# Side-chain edits in a minibinder against Marinomonas shikimate kinase

## The starting design

The starting design is a helical minibinder of 66 residues set against shikimate kinase from Marinomonas sp. Every structure and binding outcome described here is computed, not measured.

Target sequence: MIKAPNIILVGPMGAGKTTIGRLISQSMGKEFYDLDKVIEDNAGADIPWIFEREGEDGFRKRETQALASIVESDTGDCVLATGGGIVMREENRDILRENALVVYLYASVAQQLYRTSKSTHRPLLQTGDPRATLKKLFEIRDPLYRDVATLVIETDSRHPRSVANKVLDAIKRHLKMEITVS

Starting binder sequence: DEEEIEEVAKELLEIIKKIPDISAYDLLALINEFAKKLKDTEPEIKFIQKFDGYIEYLDNKEEEKQ

Folding the sequences together gives this model.
Amino acid sequence: MIKAPNIILVGPMGAGKTTIGRLISQSMGKEFYDLDKVIEDNAGADIPWIFEREGEDGFRKRETQALASIVESDTGDCVLATGGGIVMREENRDILRENALVVYLYASVAQQLYRTSKSTHRPLLQTGDPRATLKKLFEIRDPLYRDVATLVIETDSRHPRSVANKVLDAIKRHLKMEITVS
Amino acid sequence: DEEEIEEVAKELLEIIKKIPDISAYDLLALINEFAKKLKDTEPEIKFIQKFDGYIEYLDNKEEEKQ
């Protein structure tokens, strides 16, 4: 029977969910999934296409379906990276609470902004305040992430490998078992 | 109101379609600028939420390029 839970990473942009998720999955010998990729594969289309045809509501329905499918078909041998908005639907929060060891990878608004700002040197707009948008998302989402989280790991100013080791240690302590690294 | 939110969201989406290589940074800035048309906190939050999945898509795409 199943002895270990699915490991599901939640958290905002800039937290490194995909990078850290890959490192954790390698160390634990588990399969790695990126939920956004699963959504695109299931749709046979990329996310912009889904938004254009079906809007946010269509994307969120597909997200819930993909999440449910992964947790139903898995026997506790995957690491799943999710999008930052997965916690916005109550149904998703229920699925997460019932089927996973959820790790909230916390990243401050400053870290989120830093990460997004380094993609290009020339923004298209001379106006607008990305920090203000991120702050509003944080205020809405942070309580929701904490509501579903088994563990909260701070990522600010840390290398991905250091964060991954911290996550692995926290999972080990929570489950009271040894994590064998090959 | 909800009709106003939808109209502003449609305006922003049309702009996004014209920018094939829009960054997550640029989308966050555009959201902030368009949210100003709504004037009230509750409609502003609902407007931001309509682009939540798109923001995460752009962020994930940029992470993969590293």

The binder's second helix lies along the target's P123–D129 loop and the helix that follows it. Its third helix runs from target K136 and I140, past R60, R141 and the G83–G85 loop, to T19. Each mutant is compared with the working design, the best so far, which is initially this sequence.

## E33R+E44I

In the E33R+E44I mutant, predicted binding is about as strong as in the working design, which stays unchanged. On helix 2, arginine gives up the glutamate's hydrogen bond to the target G128 backbone and only grazes the loop. On helix 3, isoleucine still touches target K136 but cannot form the salt bridge. Neither polar interaction appears essential.

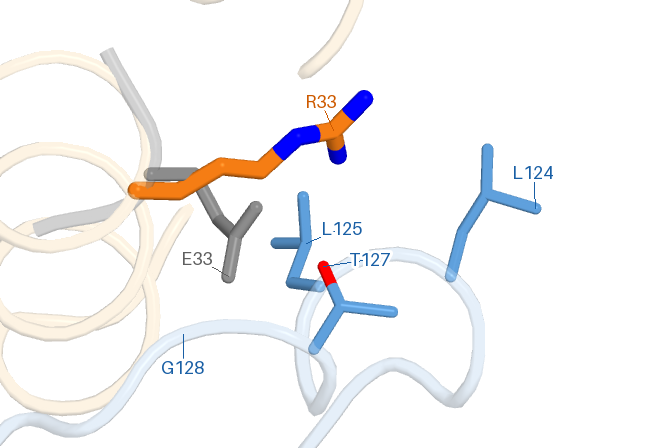
E33R beside target L124, L125, T127 and G128, with the old side chain gray, the new one orange and target residues blue. Here and below, any dashes link polar atoms that lie close in one sampled model; the description keeps to bonds found in a majority of the models.

## D26L+D52K

D26L+D52K sharply decreases predicted affinity, and no reliable pose emerges. Binder D26 normally hydrogen-bonds to the target L124 backbone, which a leucine side chain cannot do. Binder D52 pairs with target R60 and R141, which would probably repel lysine. Either edit could be responsible, and both are dropped.

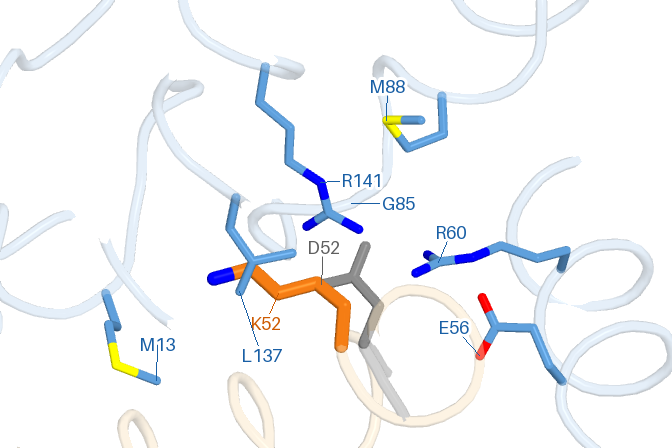
D52K with target E56, R60, L137 and R141.

## I48L+E56K

Carrying I48L+E56K, the binder is predicted to bind more weakly than the working design. On helix 3, leucine keeps contact with target K136 but loses L137. Lysine reaches target D36 but forfeits the glutamate's salt bridge to R141 and hydrogen bond to the G84 backbone, a plausible cost. Neither edit is kept.

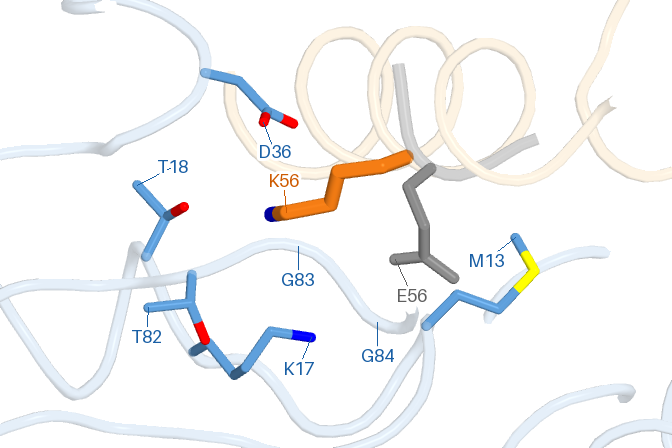
E56K near target K17, D36, G83 and G84.

## A29I+E62K

Given A29I+E62K, the mutant is expected to fall far short of the working design and is discarded. Isoleucine adds target L125 to the alanine's contacts with G128 and P130, but nearby binder N32 loses its hydrogen bond to the D129 backbone. The extra bulk may displace the loop. On helix 3, lysine only brushes target S119, where glutamate packed.

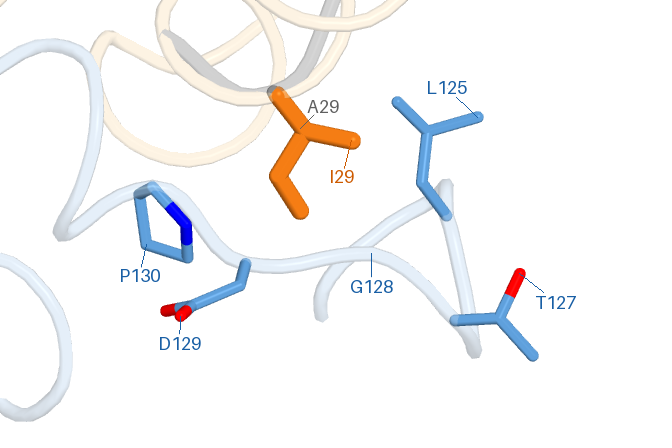
A29I among target L125, G128, D129 and P130.

## L28Y+D52L

With L28Y+D52L, modelled binding is weaker, so the working design stands. On helix 2, tyrosine retains target P130, T133 and L134 while exchanging M13 for T116. Leucine at binder position 52 meets target M88 and L137, but leaves R60 and R141 without that polar partner. The effects cannot be separated.

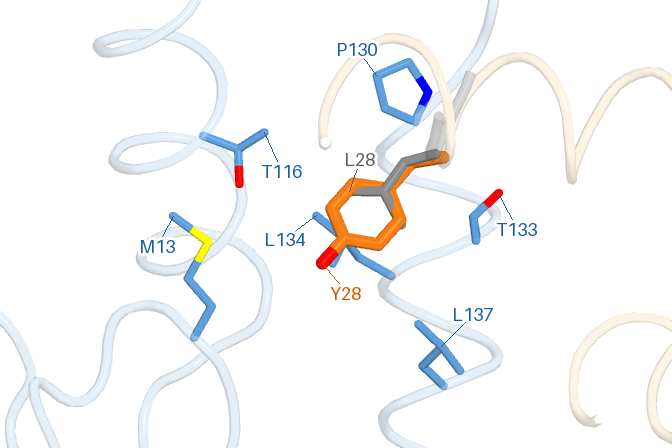
L28Y with target M13, T116, P130, T133 and L134.

## L28V+Q66G

L28V+Q66G lowers predicted affinity and is set aside. Valine touches the same target residues as leucine, but the backbone hydrogen bond to T133 disappears, as does the bond from binder D26 to target L124. The shorter side chain may seat helix 2 differently. Glycine removes only a marginal contact between the binder's terminus and target K118.

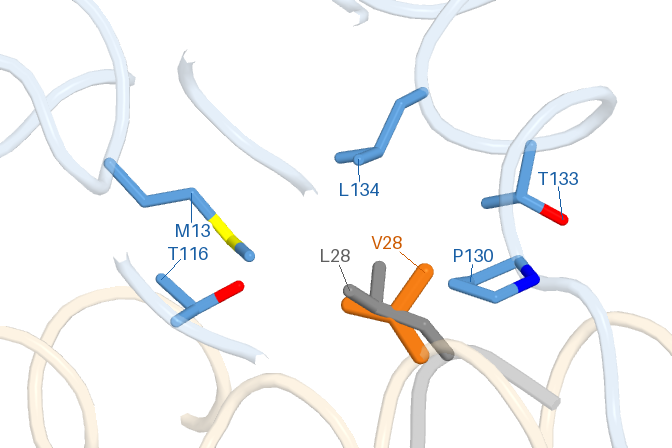
L28V with target M13, P130, T133 and L134.

## S23H+I48Q

The S23H+I48Q mutant is predicted to be a much weaker binder, with no dependable pose, and is not pursued. Histidine enlarges a loop residue that only skims target T120. Glutamine puts a polar amide where isoleucine packed against target K136 and L137, which may spoil a hydrophobic contact.

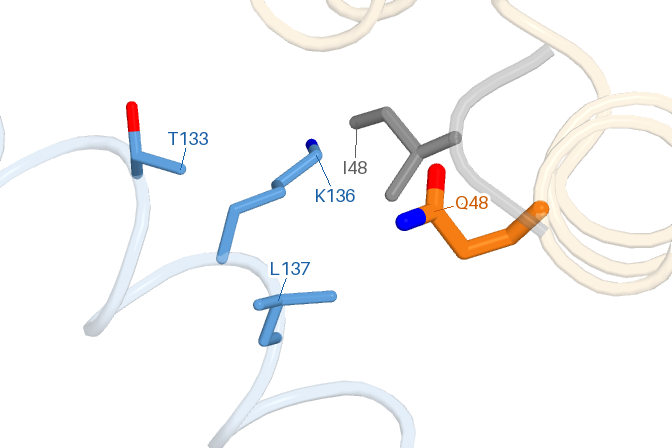
I48Q near target T133, K136 and L137.

## F51N+D52E

Given F51N+D52E, binding is expected to fall well below that of the working design, and the pose is uncertain. Binder F51 has little target contact, so its ring may instead support the binder's fold. Glutamate preserves the charge facing target R60 and R141, but may be too long for a site beside target E56. Both edits are dropped.

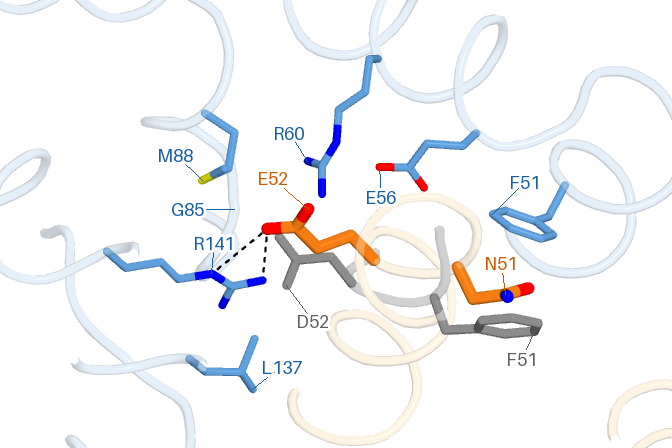
D52E and F51N near target F51, E56, R60 and R141.

## D26E+Q49D

In the D26E+Q49D mutant, computed binding is weaker, and the working design is retained. The longer glutamate gains a salt bridge to target R122 but loses the hydrogen bond to the L124 backbone, while binder E33 loses its bond to target G128. On helix 3, aspartate largely relinquishes the glutamine's contact with target M88. The new ion pair apparently does not compensate.

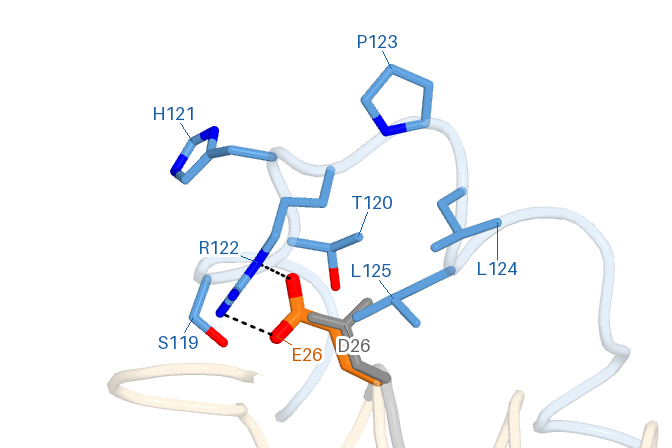
D26E beside target R122, P123, L124 and L125.

## G53I+E64Q

G53I+E64Q increases predicted affinity and becomes the working design. Glycine offered only a backbone hydrogen bond to target E56. Isoleucine keeps it and packs against target I47, F51, E56 and F59, plausibly filling a vacant, largely hydrophobic patch. Glutamine sheds both a salt bridge to target K37 and a like-charge approach to D34, so it may also contribute.

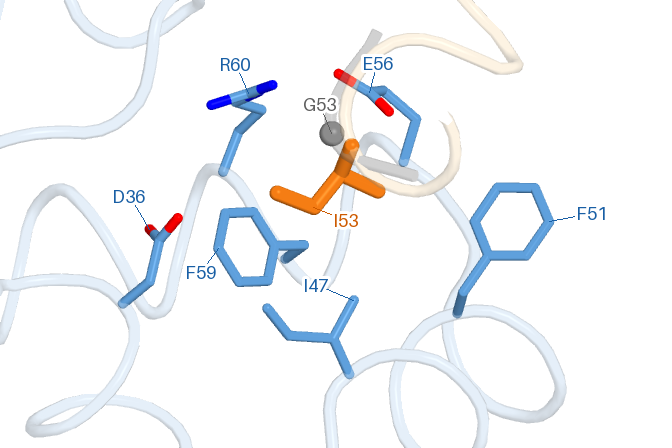
G53I among target I47, F51, E56 and F59.

## I53L+D59F

Carrying I53L+D59F, the binder is predicted to bind about as well as the working design, and neither edit is adopted. Leucine keeps target I47, F51 and F59 but loses E56. Farther along helix 3, phenylalanine extends the aspartate's contact with target M13 to G14, R115 and T116. Both edits may be neutral, or they may offset each other.

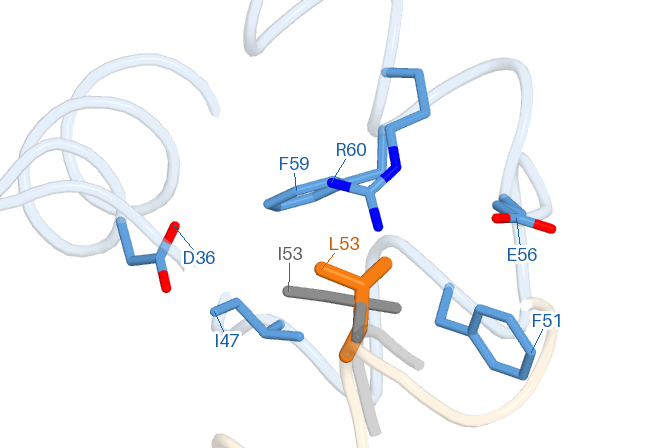
I53L with target I47, F51, E56 and F59.

## D52S+E63Y

Given D52S+E63Y, the mutant is expected to surpass the working design and replaces it. Serine trades the aspartate's salt bridges for a hydrogen bond to target R141 and contact with L137, and removes a negative charge near target E56. Binder Q49 now also bonds to R141. Tyrosine keeps the hydrogen bond to target T19 and adds packing there. Either edit may supply the gain.

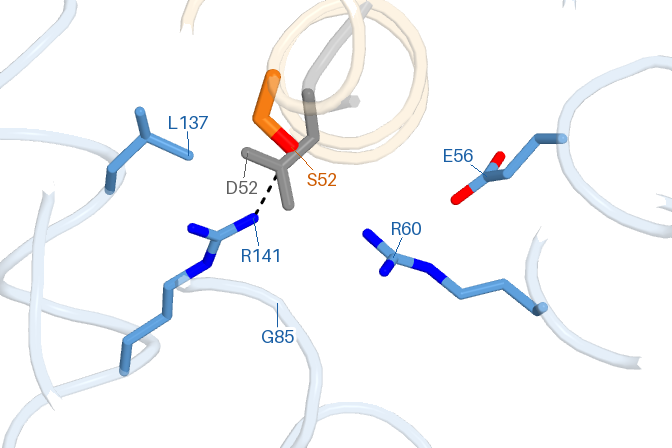
D52S with target E56, R60, L137 and R141.

## L28F+E44I

In the L28F+E44I mutant, predicted binding is far weaker, and the edits are discarded. Phenylalanine adds contacts with target M13 and T116, but binder N32 loses its bond to the D129 backbone. Isoleucine again removes the salt bridge to target K136. Since E44I was tolerated alongside E33R, the ring is the likelier cause, perhaps through a poor fit under helix 2.

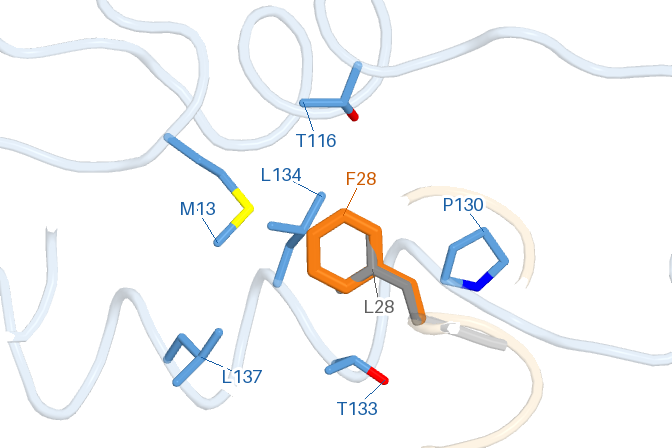
L28F among target M13, T116, P130, T133 and L134.

## E33F+I53E

E33F+I53E decreases modelled affinity and is not carried forward. Phenylalanine retains target T127 but loses the hydrogen bond to G128. Glutamate at binder position 53 gains a salt bridge to target R60 and a bond to the G85 backbone, yet sits close to acidic target D36 and E63. Repulsion and the loss of a hydrophobic side chain may outweigh those gains.

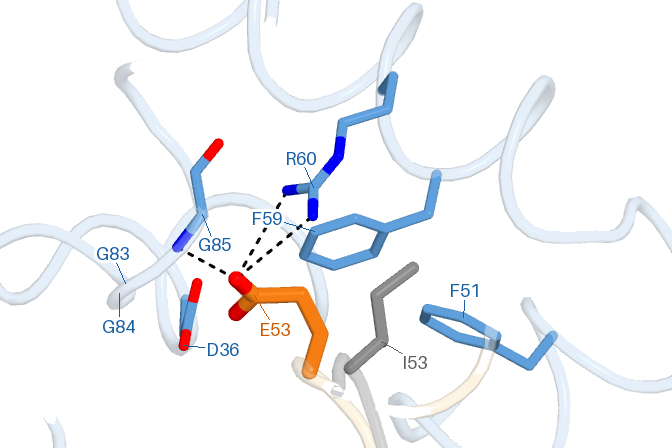
I53E near target D36, F51, F59, R60 and G85.

## D26N+F51A

Carrying D26N+F51A, the mutant is modelled as a weaker binder, so the working design remains. Asparagine preserves the hydrogen bond to the target L124 backbone and adds contact with P123. Alanine removes the packing of binder F51 on target F51, which binder L13 also stops touching. That loss is the more visible explanation, although the missing charge at position 26 may matter.

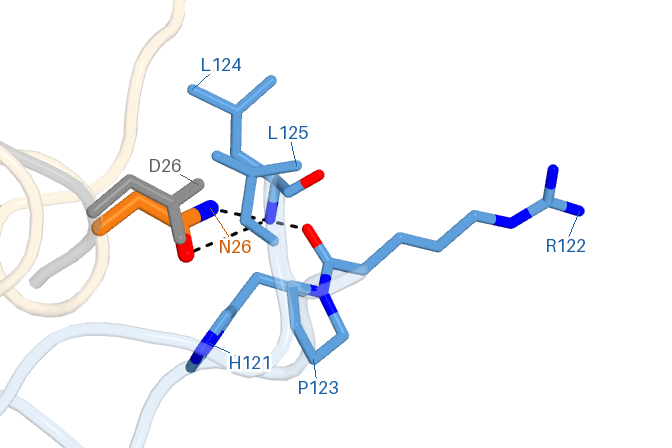
D26N beside target R122, P123, L124 and L125.

## I53N+E56P

Given I53N+E56P, the mutant is expected to bind far less well than the working design, with a shifted pose, and is dropped. Asparagine bonds to the target G85 backbone and keeps F59, but leaves target F51, E56 and R60. Proline abolishes the glutamate's interactions with target G84 and R141 and probably distorts helix 3.

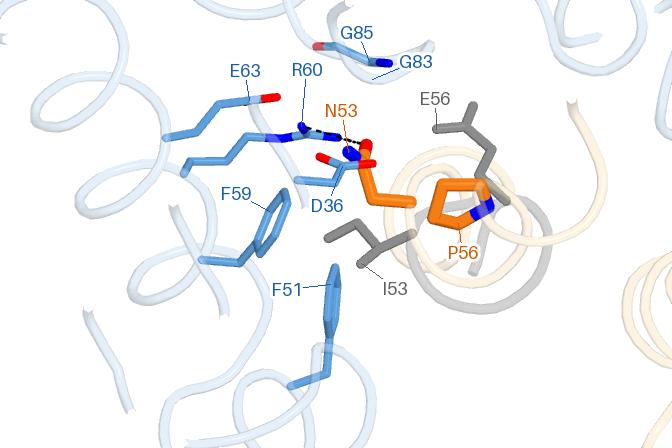
I53N and E56P near target F51, F59, R60, G83 and G85.

## F51D+Y57L

With F51D+Y57L, predicted binding is much weaker and no trustworthy pose is found, so neither edit is kept. Aspartate puts a charge where the binder's ring met target F51. Leucine replaces the tyrosine lying against target I47 and P48. Losing both aromatics plausibly undermines helix 3's hold on this hydrophobic surface.

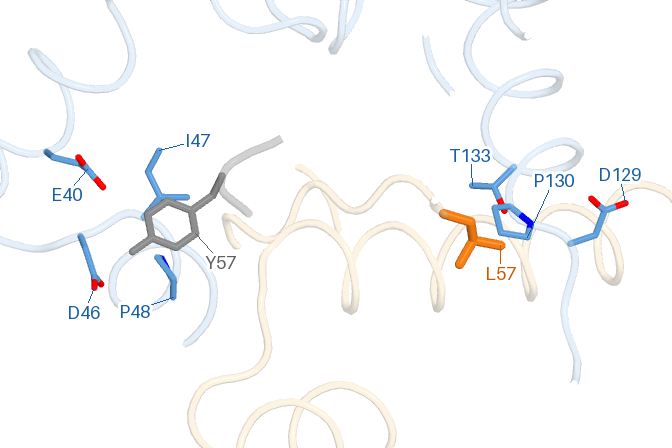
Y57L, with the mutant laid onto the earlier design's pose, near target D46, I47 and P48.

## The final design

The best design carries D52S+G53I+E63Y+E64Q. It is predicted to bind far better than the starting design, with a confidently modelled interface.

Final binder sequence: DEEEIEEVAKELLEIIKKIPDISAYDLLALINEFAKKLKDTEPEIKFIQKFSIYIEYLDNKEYQKQ

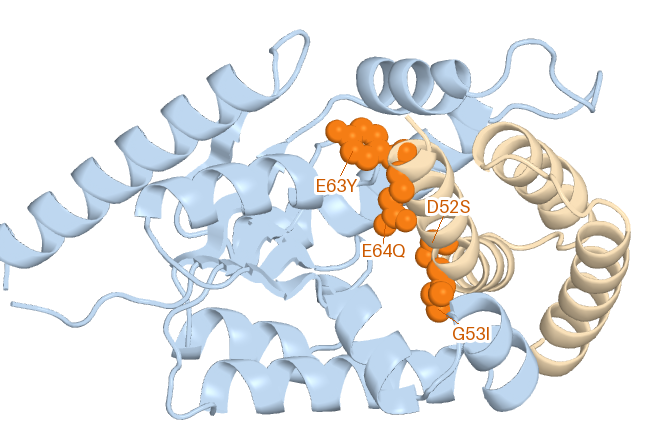
The whole final complex, with the target pale blue, the binder pale orange and side chains that differ from the start as orange spheres.

## What the predictions favor

Because edits come in pairs, preferences at single positions are inferences. On binder helix 3, the predictions favor an aliphatic side chain at position 53, isoleucine or leucine, against target F51 and F59, with aromatics retained at 51 and 57. Position 52 does best with a small, neutral hydrogen-bonding residue facing target R141. Binder E56 serves both target R141 and the G84 backbone, and binder I48 covers target L137. The favored design also has tyrosine at 63 against target T19 and glutamine at 64.

On helix 2, the predictions favor the original residues: D26 and N32 bonding to the target's loop backbone, a small A29, and L28 against target P130, T133 and L134. Binder positions 33, 44 and 59 appear more tolerant.

Changes to avoid include larger or smaller residues at binder position 28, bulk at 29, larger side chains at 52, polar residues at 48, 51 or 53, and lysine or proline at 56. An added salt bridge or a broader contact is not enough on its own, since mutants that gain either often lose backbone hydrogen bonds or hydrophobic packing and are predicted to bind less well.